# Shaping a minibinder against Ruminococcus HPr

The starting design is a helical minibinder of 77 residues, set against the PTS HPr component phosphorylation site from Ruminococcus.

Target sequence: MFSVPVSIKDKKEMIDMFETLAHFPDTVMMLRNGDNTVDAHSLMGFFTIDEKMPIELLLESEPDDNLKQAISKFAFVNA

Starting design: SIERRIRELVEIVKEKAGEEYEDELDRAEEFTLEKLAQGDYETVRFAMELFLSFLRAIGLDNDEEIAELYDDVFNEL

Binder helices 2 and 3 cover a largely hydrophobic, helical surface. On helix 2, Glu24 hydrogen-bonds to target Ser42 and the backbone of Leu43 and Met44. On helix 3, Leu50 nestles among target Ile15, Phe18, Leu43, Phe46 and Phe47, while Arg56 forms a salt bridge with target Glu19. Changes always refer to binder residues.

All structures and outcomes here are computed rather than measured, with each effect judged by comparing how predicted interfaces score.

## Glu24Lys + Phe31Trp

What happens with lysine and tryptophan on helix 2? Predicted binding is far weaker, and the starting design remains the current lead. The variant has no reliable placement, so its contacts are unknown. Lysine probably cannot replace a carboxylate that accepts hydrogen bonds, and tryptophan may crowd target Met44 and Phe47, where Phe31 rested.

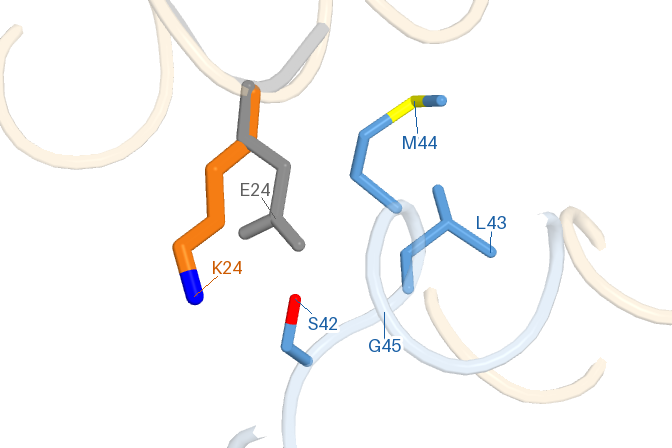
Glu24Lys overlaid on the starting pose, with the old side chain gray, the new one orange, and target Ser42, Leu43, Met44 and Gly45 blue. The close-ups each come from a single predicted structure, whose polar contacts are dashed; the description keeps to bonds found in a majority of the models.

## Phe46Tyr + Ser53Ala

How does moving a hydroxyl between these helix 3 positions fare? The variant is a better predicted binder and becomes the current lead. Tyr46 keeps the old ring's contacts with target Lys11, Met14 and Ile15 and adds a hydrogen bond to the backbone of target Phe46. Ala53 gives up a hydrogen bond to target Glu19 but still touches it and Phe18. The added bond could explain the gain, as could alanine's preference for helices.

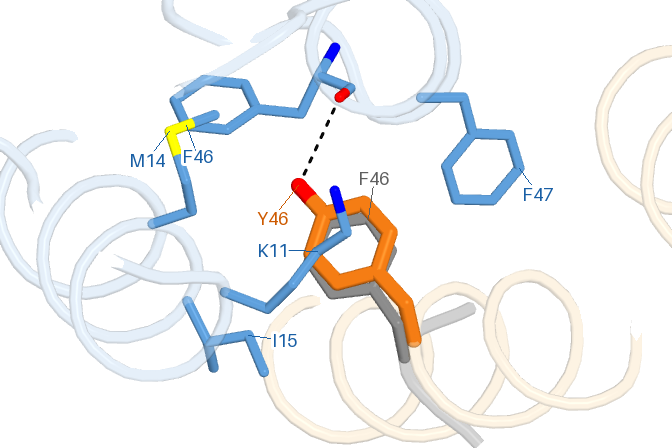
Phe46Tyr beside target Lys11, Met14, Ile15, Phe46 and Phe47.

## Tyr46Thr + Phe51Leu

What follows when two helix 3 rings become smaller side chains? The pair is predicted to be very damaging. Thr46 reaches only target Lys11, losing Met14, Ile15 and the backbone hydrogen bond. Leu51 grazes target Leu43 just as Phe51 did, so position 46 is the likelier cause.

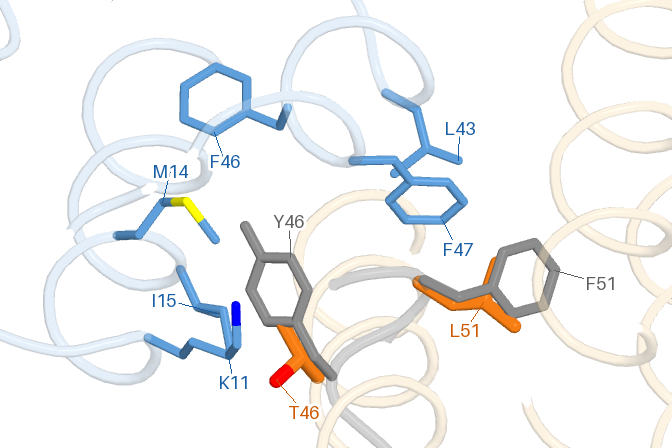
Tyr46Thr + Phe51Leu with target Lys11, Met14, Ile15, Leu43, Phe46 and Phe47.

## Thr32Val + Ala57Ile

What do two branched hydrophobic residues do here? Predicted binding is stronger, and both are carried forward. On helix 3, Ala57 only brushed target Ala22, whereas Ile57 lies against Phe18, Glu19 and Ala22. On helix 2, Val32 loses threonine's faint touch on target Phe47. The wider coverage by isoleucine probably accounts for the gain, although binder Leu50 slips off target Leu43.

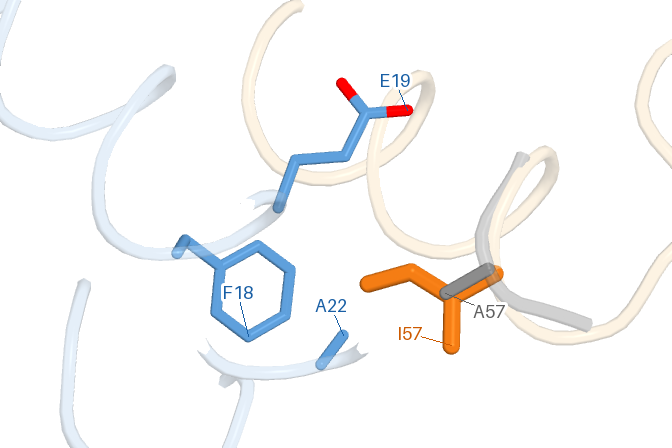
Ala57Ile near target Phe18, Glu19 and Ala22.

## Phe51Tyr + Arg56Trp

How does helix 3 take tyrosine and tryptophan? This variant is inferior by the score. Tyr51 meets target Leu43 more fully than Phe51 did, but Trp56 exchanges the salt bridge to target Glu19 for contact with His23. The charge pair may be worth more than the added aromatic surface.

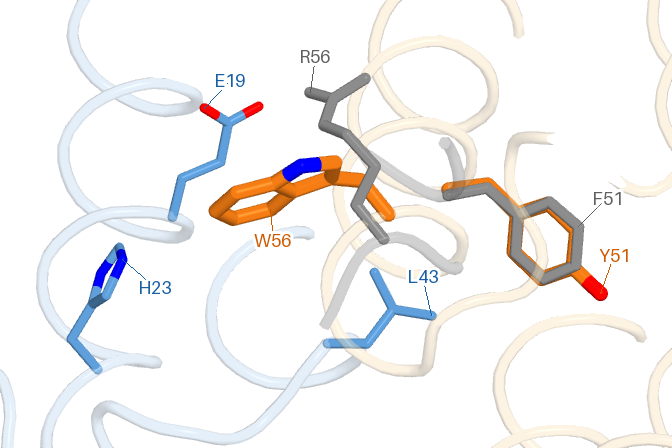
Phe51Tyr + Arg56Trp with target Glu19, His23 and Leu43.

## Ala28Phe + Phe31Ala

What if the helix 2 ring moves back one turn? The exchange is predicted to be advantageous and gives the new current lead. Ala28 touched only target Phe47, while Phe28 also covers Leu43 and Met44. Ala31 retains the old contacts with target Met44 and Phe47.

The helices appear to settle differently: binder Thr43 gains target Phe47, and binder Leu50 and Phe51 engage target Leu43. Tyr46 loses its backbone hydrogen bond, so the broader hydrophobic fit seems to outweigh that bond.

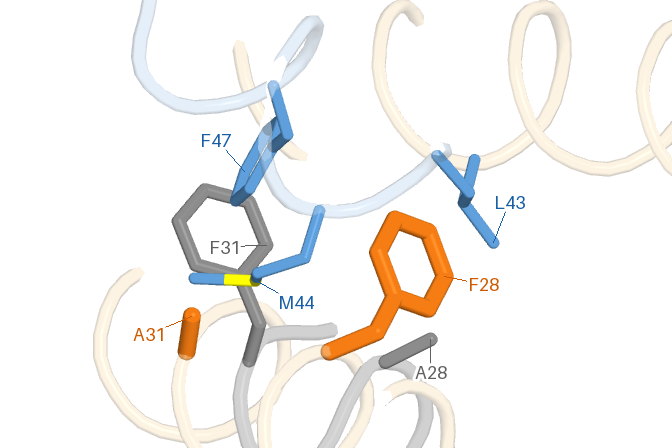
Ala28Phe + Phe31Ala against target Leu43, Met44 and Phe47.

## Glu24Asp + Leu50Asp

What is the effect of an aspartate on each interface helix? The variant is a much poorer predicted binder. It finds no dependable pose, leaving only chemistry to reason from. Asp24 shortens the side chain but keeps its carboxylate. Asp50 puts a charge where leucine sat in the target's hydrophobic center, which is probably the greater cost.

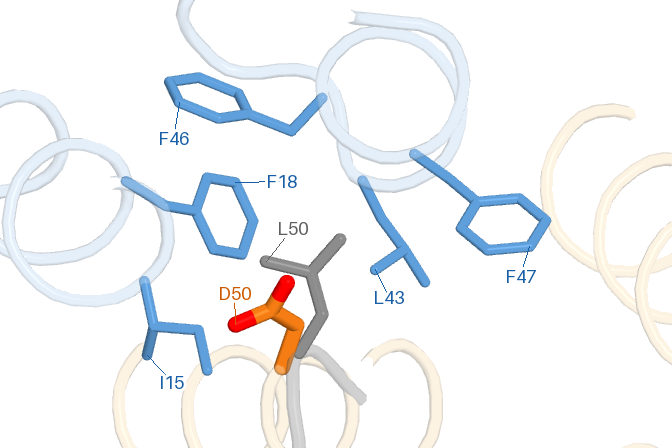
Leu50Asp overlaid on the current lead's pose, among target Ile15, Phe18, Leu43, Phe46 and Phe47.

## Glu24Trp + Leu25Glu

How do these neighboring changes on helix 2 turn out? Predicted binding is weaker. Trp24 merely skims target Leu43 and Met44, and the hydrogen bonds to their backbone and to Ser42 are gone. Glu25, like leucine before it, hardly reaches target Leu43. The missing hydrogen bonds at position 24 are the likely explanation.

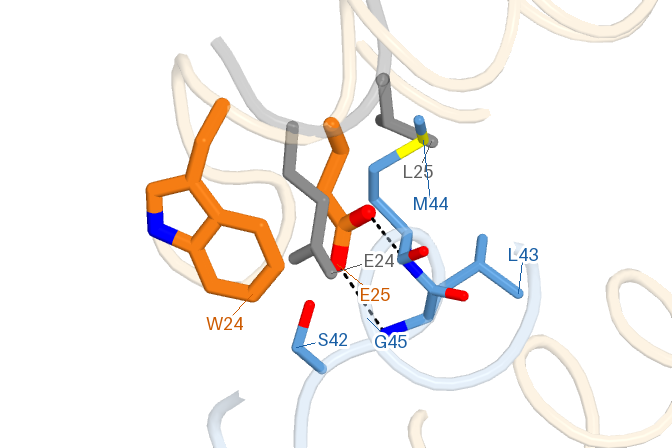
Glu24Trp + Leu25Glu near target Ser42, Leu43, Met44 and Gly45.

## Glu20Arg + Glu24Asp + Glu68Ser

What comes of replacing three glutamates? The result is superior by the score and becomes the current lead. Asp24 preserves the hydrogen bonds to target Ser42 and the Leu43 and Met44 backbone, though it no longer leans on Leu43. Positions 20 (helix 2) and 68 (helix 4) make no lasting target contact before or after.

The contacts do not explain the gain, especially as binder Phe28 loses target Met44 and Tyr46 loses target Met14. Still, aspartate evidently fits at 24, which points to Leu50Asp as the trouble in the earlier pair.

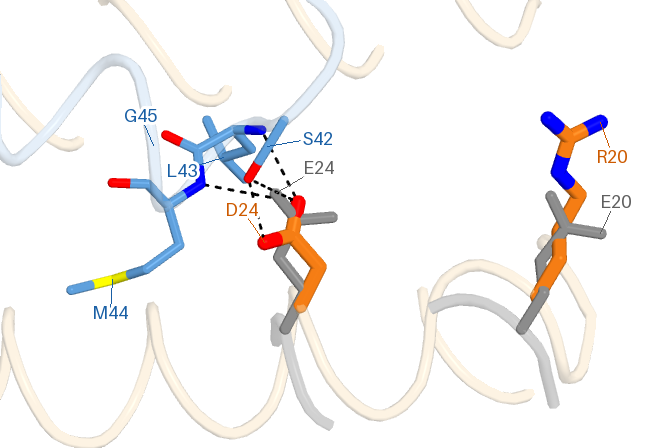
Glu20Arg + Glu24Asp, shown with target Ser42, Leu43, Met44 and Gly45.

## Tyr46Phe + Ala47Pro

What do phenylalanine and proline do side by side in helix 3? Predicted binding is much weaker. The ring at 46 keeps target Lys11 and Ile15 and trades Phe47 for Met14, while Pro47 touches target Phe47 as alanine did. Elsewhere, binder Leu50 loses target Ile15, and binder Lys35 replaces Thr43 against target Phe47. Proline lacks the backbone NH that a helix uses, so distortion is a plausible cause.

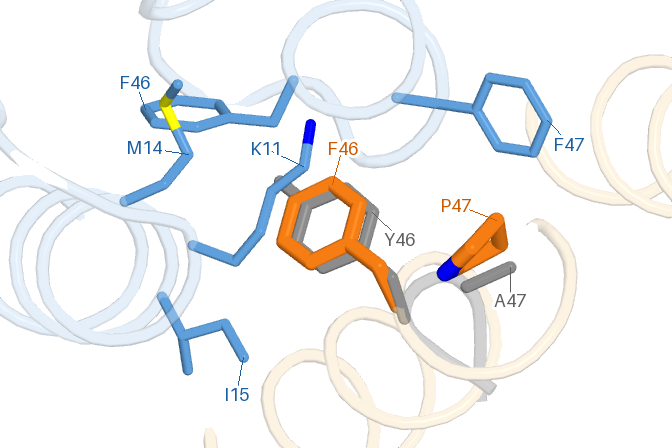
Tyr46Phe + Ala47Pro with target Lys11, Met14, Ile15, Phe46 and Phe47.

## Tyr46Ala + Leu50Tyr + Ile57Trp

What if bulk is redistributed along helix 3? The combination is predicted to be severely damaging. Ala46 gives up target Lys11, Ile15 and Phe47, touching only Phe46. Tyr50 loses target Phe47, and Trp57 leaves target Phe18 and Glu19 for Pro25 and His41, keeping Ala22. Binder Asp24 also loses its bond to the target Met44 backbone, suggesting that the whole binder shifts.

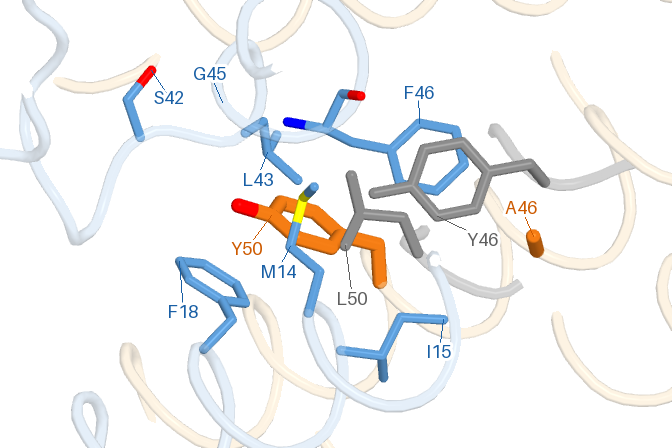
Tyr46Ala + Leu50Tyr with target Met14, Ile15, Phe18, Ser42, Leu43, Gly45 and Phe46.

## Phe28Val + Tyr46His

How do valine and histidine compare with these two rings? They make a poorer predicted binder. Val28 keeps target Leu43 and Phe47 and adds Met44, while His46 exchanges target Phe47 for Met14. Binder Leu50 loses target Leu43. The contacts change little, but smaller or more polar side chains may bury less hydrophobic surface.

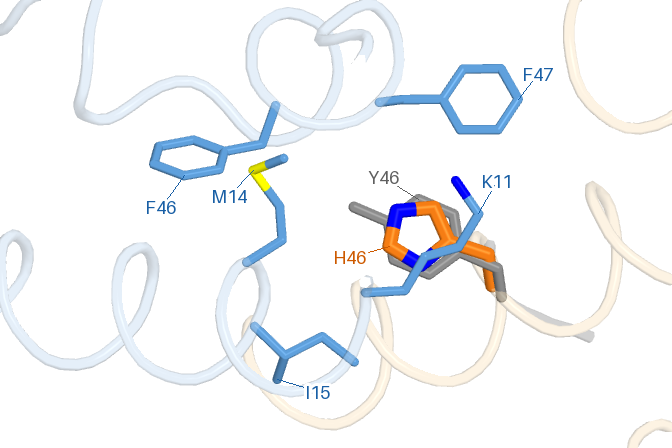
Tyr46His beside target Lys11, Met14, Ile15, Phe46 and Phe47.

## Phe28Tyr + Leu50Phe

What happens when both of these side chains grow? The variant is far inferior by the score. Tyr28 and Phe50 each lose target Phe47, although Tyr28 keeps Leu43 and Phe50 picks up Met14. As with tyrosine at 50, a rigid ring may fit the center less well than leucine, but the new hydroxyl at 28 could also contribute.

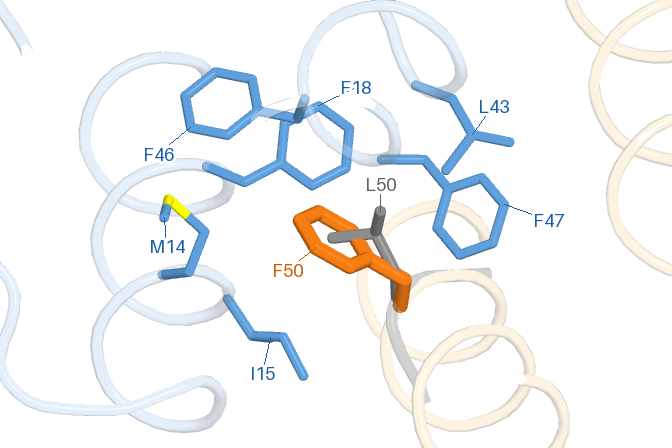
Leu50Phe among target Met14, Ile15, Phe18, Leu43, Phe46 and Phe47.

## Glu15Gln + Ala47Gly + Phe74Tyr

What is the result of changes spread across three helices? They are predicted to be tolerated, scoring about the same, and are not carried forward. Positions 15 (helix 1) and 74 (helix 4) have no steady hold on the target in either form. On helix 3, Gly47 retains only a trace of alanine's contact with target Phe47, so that methyl group seems to matter little.

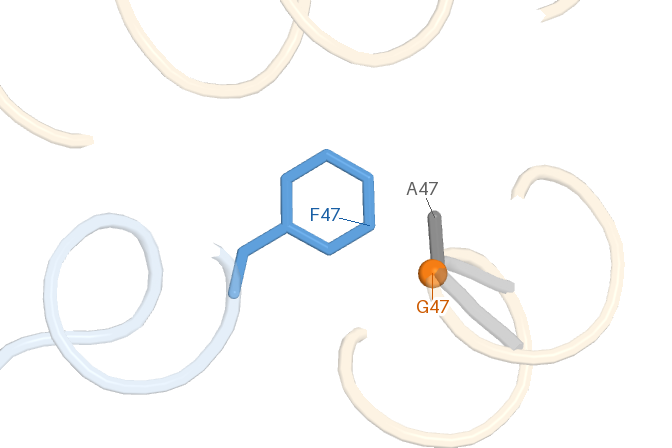
Ala47Gly next to target Phe47.

## Ala31Thr + Ala53Ser

How do hydroxyl-bearing residues fare in place of two interface alanines? Predicted binding is weaker. Thr31 keeps target Met44 and Phe47, and Ser53 keeps target Phe18 and Glu19 while restoring the hydrogen bond to Glu19. That bond may not repay the cost of removing water from polar groups, and both residues favor helices less than alanine does.

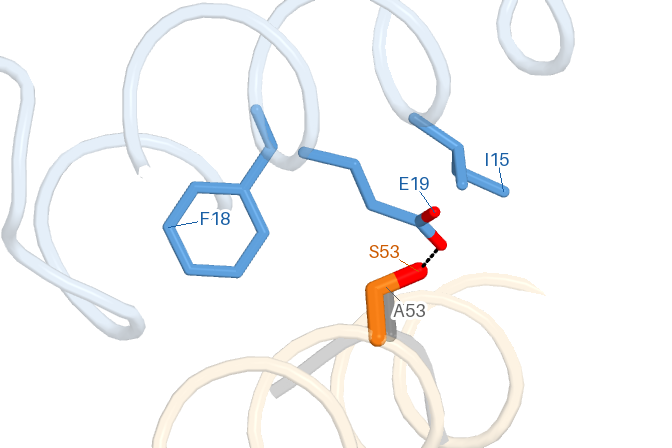
Ala53Ser near target Ile15, Phe18 and Glu19.

## Phe28Ile + Ala53Gly + Ile57Thr

What does trimming three interface side chains do? The set is predicted to be damaging. Ile28 keeps target Leu43 and Phe47 and adds Met44, and Thr57 retains isoleucine's partners. Gly53, however, only skims target Phe18 and Glu19, where alanine rested, along with Ile15. Reduced hydrophobic surface and a more flexible helix may share the blame.

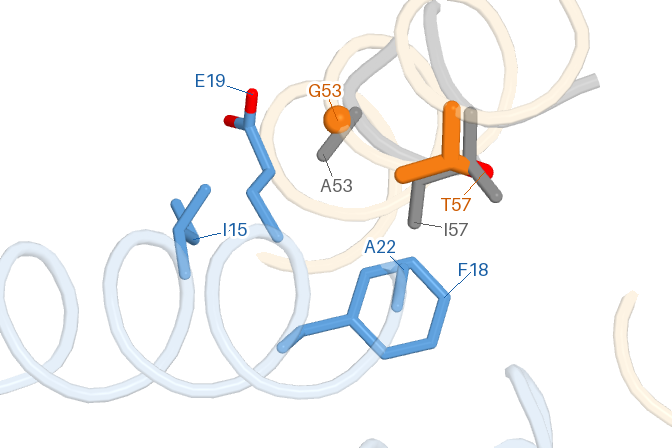
Ala53Gly + Ile57Thr with target Ile15, Phe18, Glu19 and Ala22.

## Phe51Ile + Arg56Thr

How does helix 3 respond to isoleucine and threonine? This variant is a poorer predicted binder. Ile51 loosens the contact with target Leu43, Thr56 loses the salt bridge to target Glu19, and binder Leu50 leaves target Ile15. Both variants lacking that bridge score worse, which suggests it matters, though both also alter position 51.

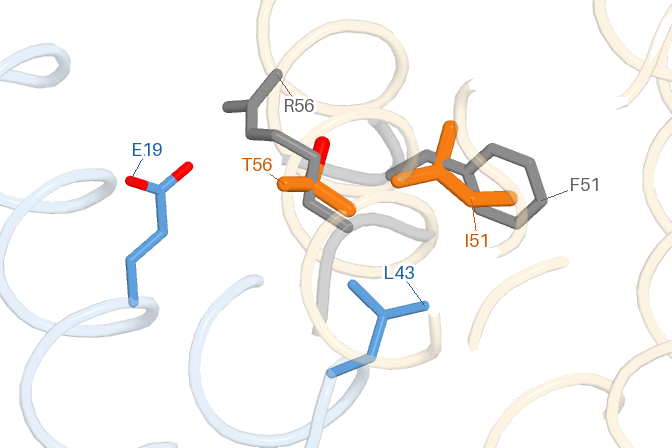
Phe51Ile + Arg56Thr with target Glu19 and Leu43.

## The resulting design and what the target wants

The best design combines Glu20Arg + Glu24Asp + Ala28Phe + Phe31Ala + Thr32Val + Phe46Tyr + Ser53Ala + Ala57Ile + Glu68Ser. Its interface is modelled with confidence, and its predicted binding is far stronger than the starting design's.

Final sequence: SIERRIRELVEIVKEKAGERYEDDLDRFEEAVLEKLAQGDYETVRYAMELFLAFLRIIGLDNDEEIASLYDDVFNEL

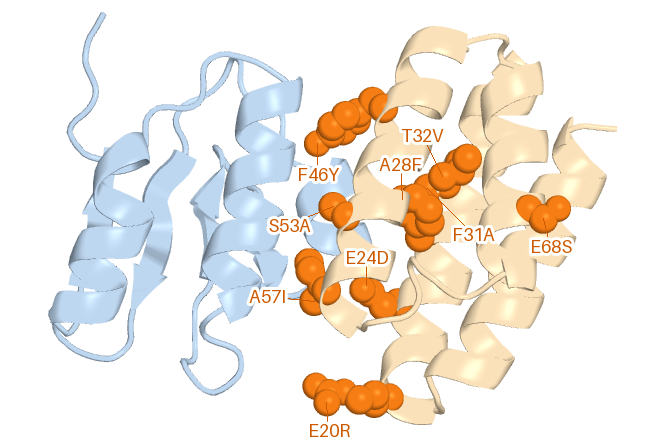
The whole final complex, with the target pale blue, the binder pale orange and side chains that differ from the start as orange spheres.

The predictions favor a close hydrophobic fit across target Ile15, Phe18, Leu43 and Phe47. On the binder, that means leucine at 50, phenylalanine at 28, a large ring such as tyrosine at 46 and isoleucine at 57. Phe51 and Phe54 support these, with compact alanines at 31 and 53. Two polar anchors are also favored: a carboxylate at 24 for target Ser42 and the adjoining backbone, and arginine at 56 for target Glu19.

The predictions disfavor charge or rings at binder position 50, small residues at 46, proline at 47 and loss of either anchor. Because every variant combines changes, these preferences are inferences from patterns across the variants.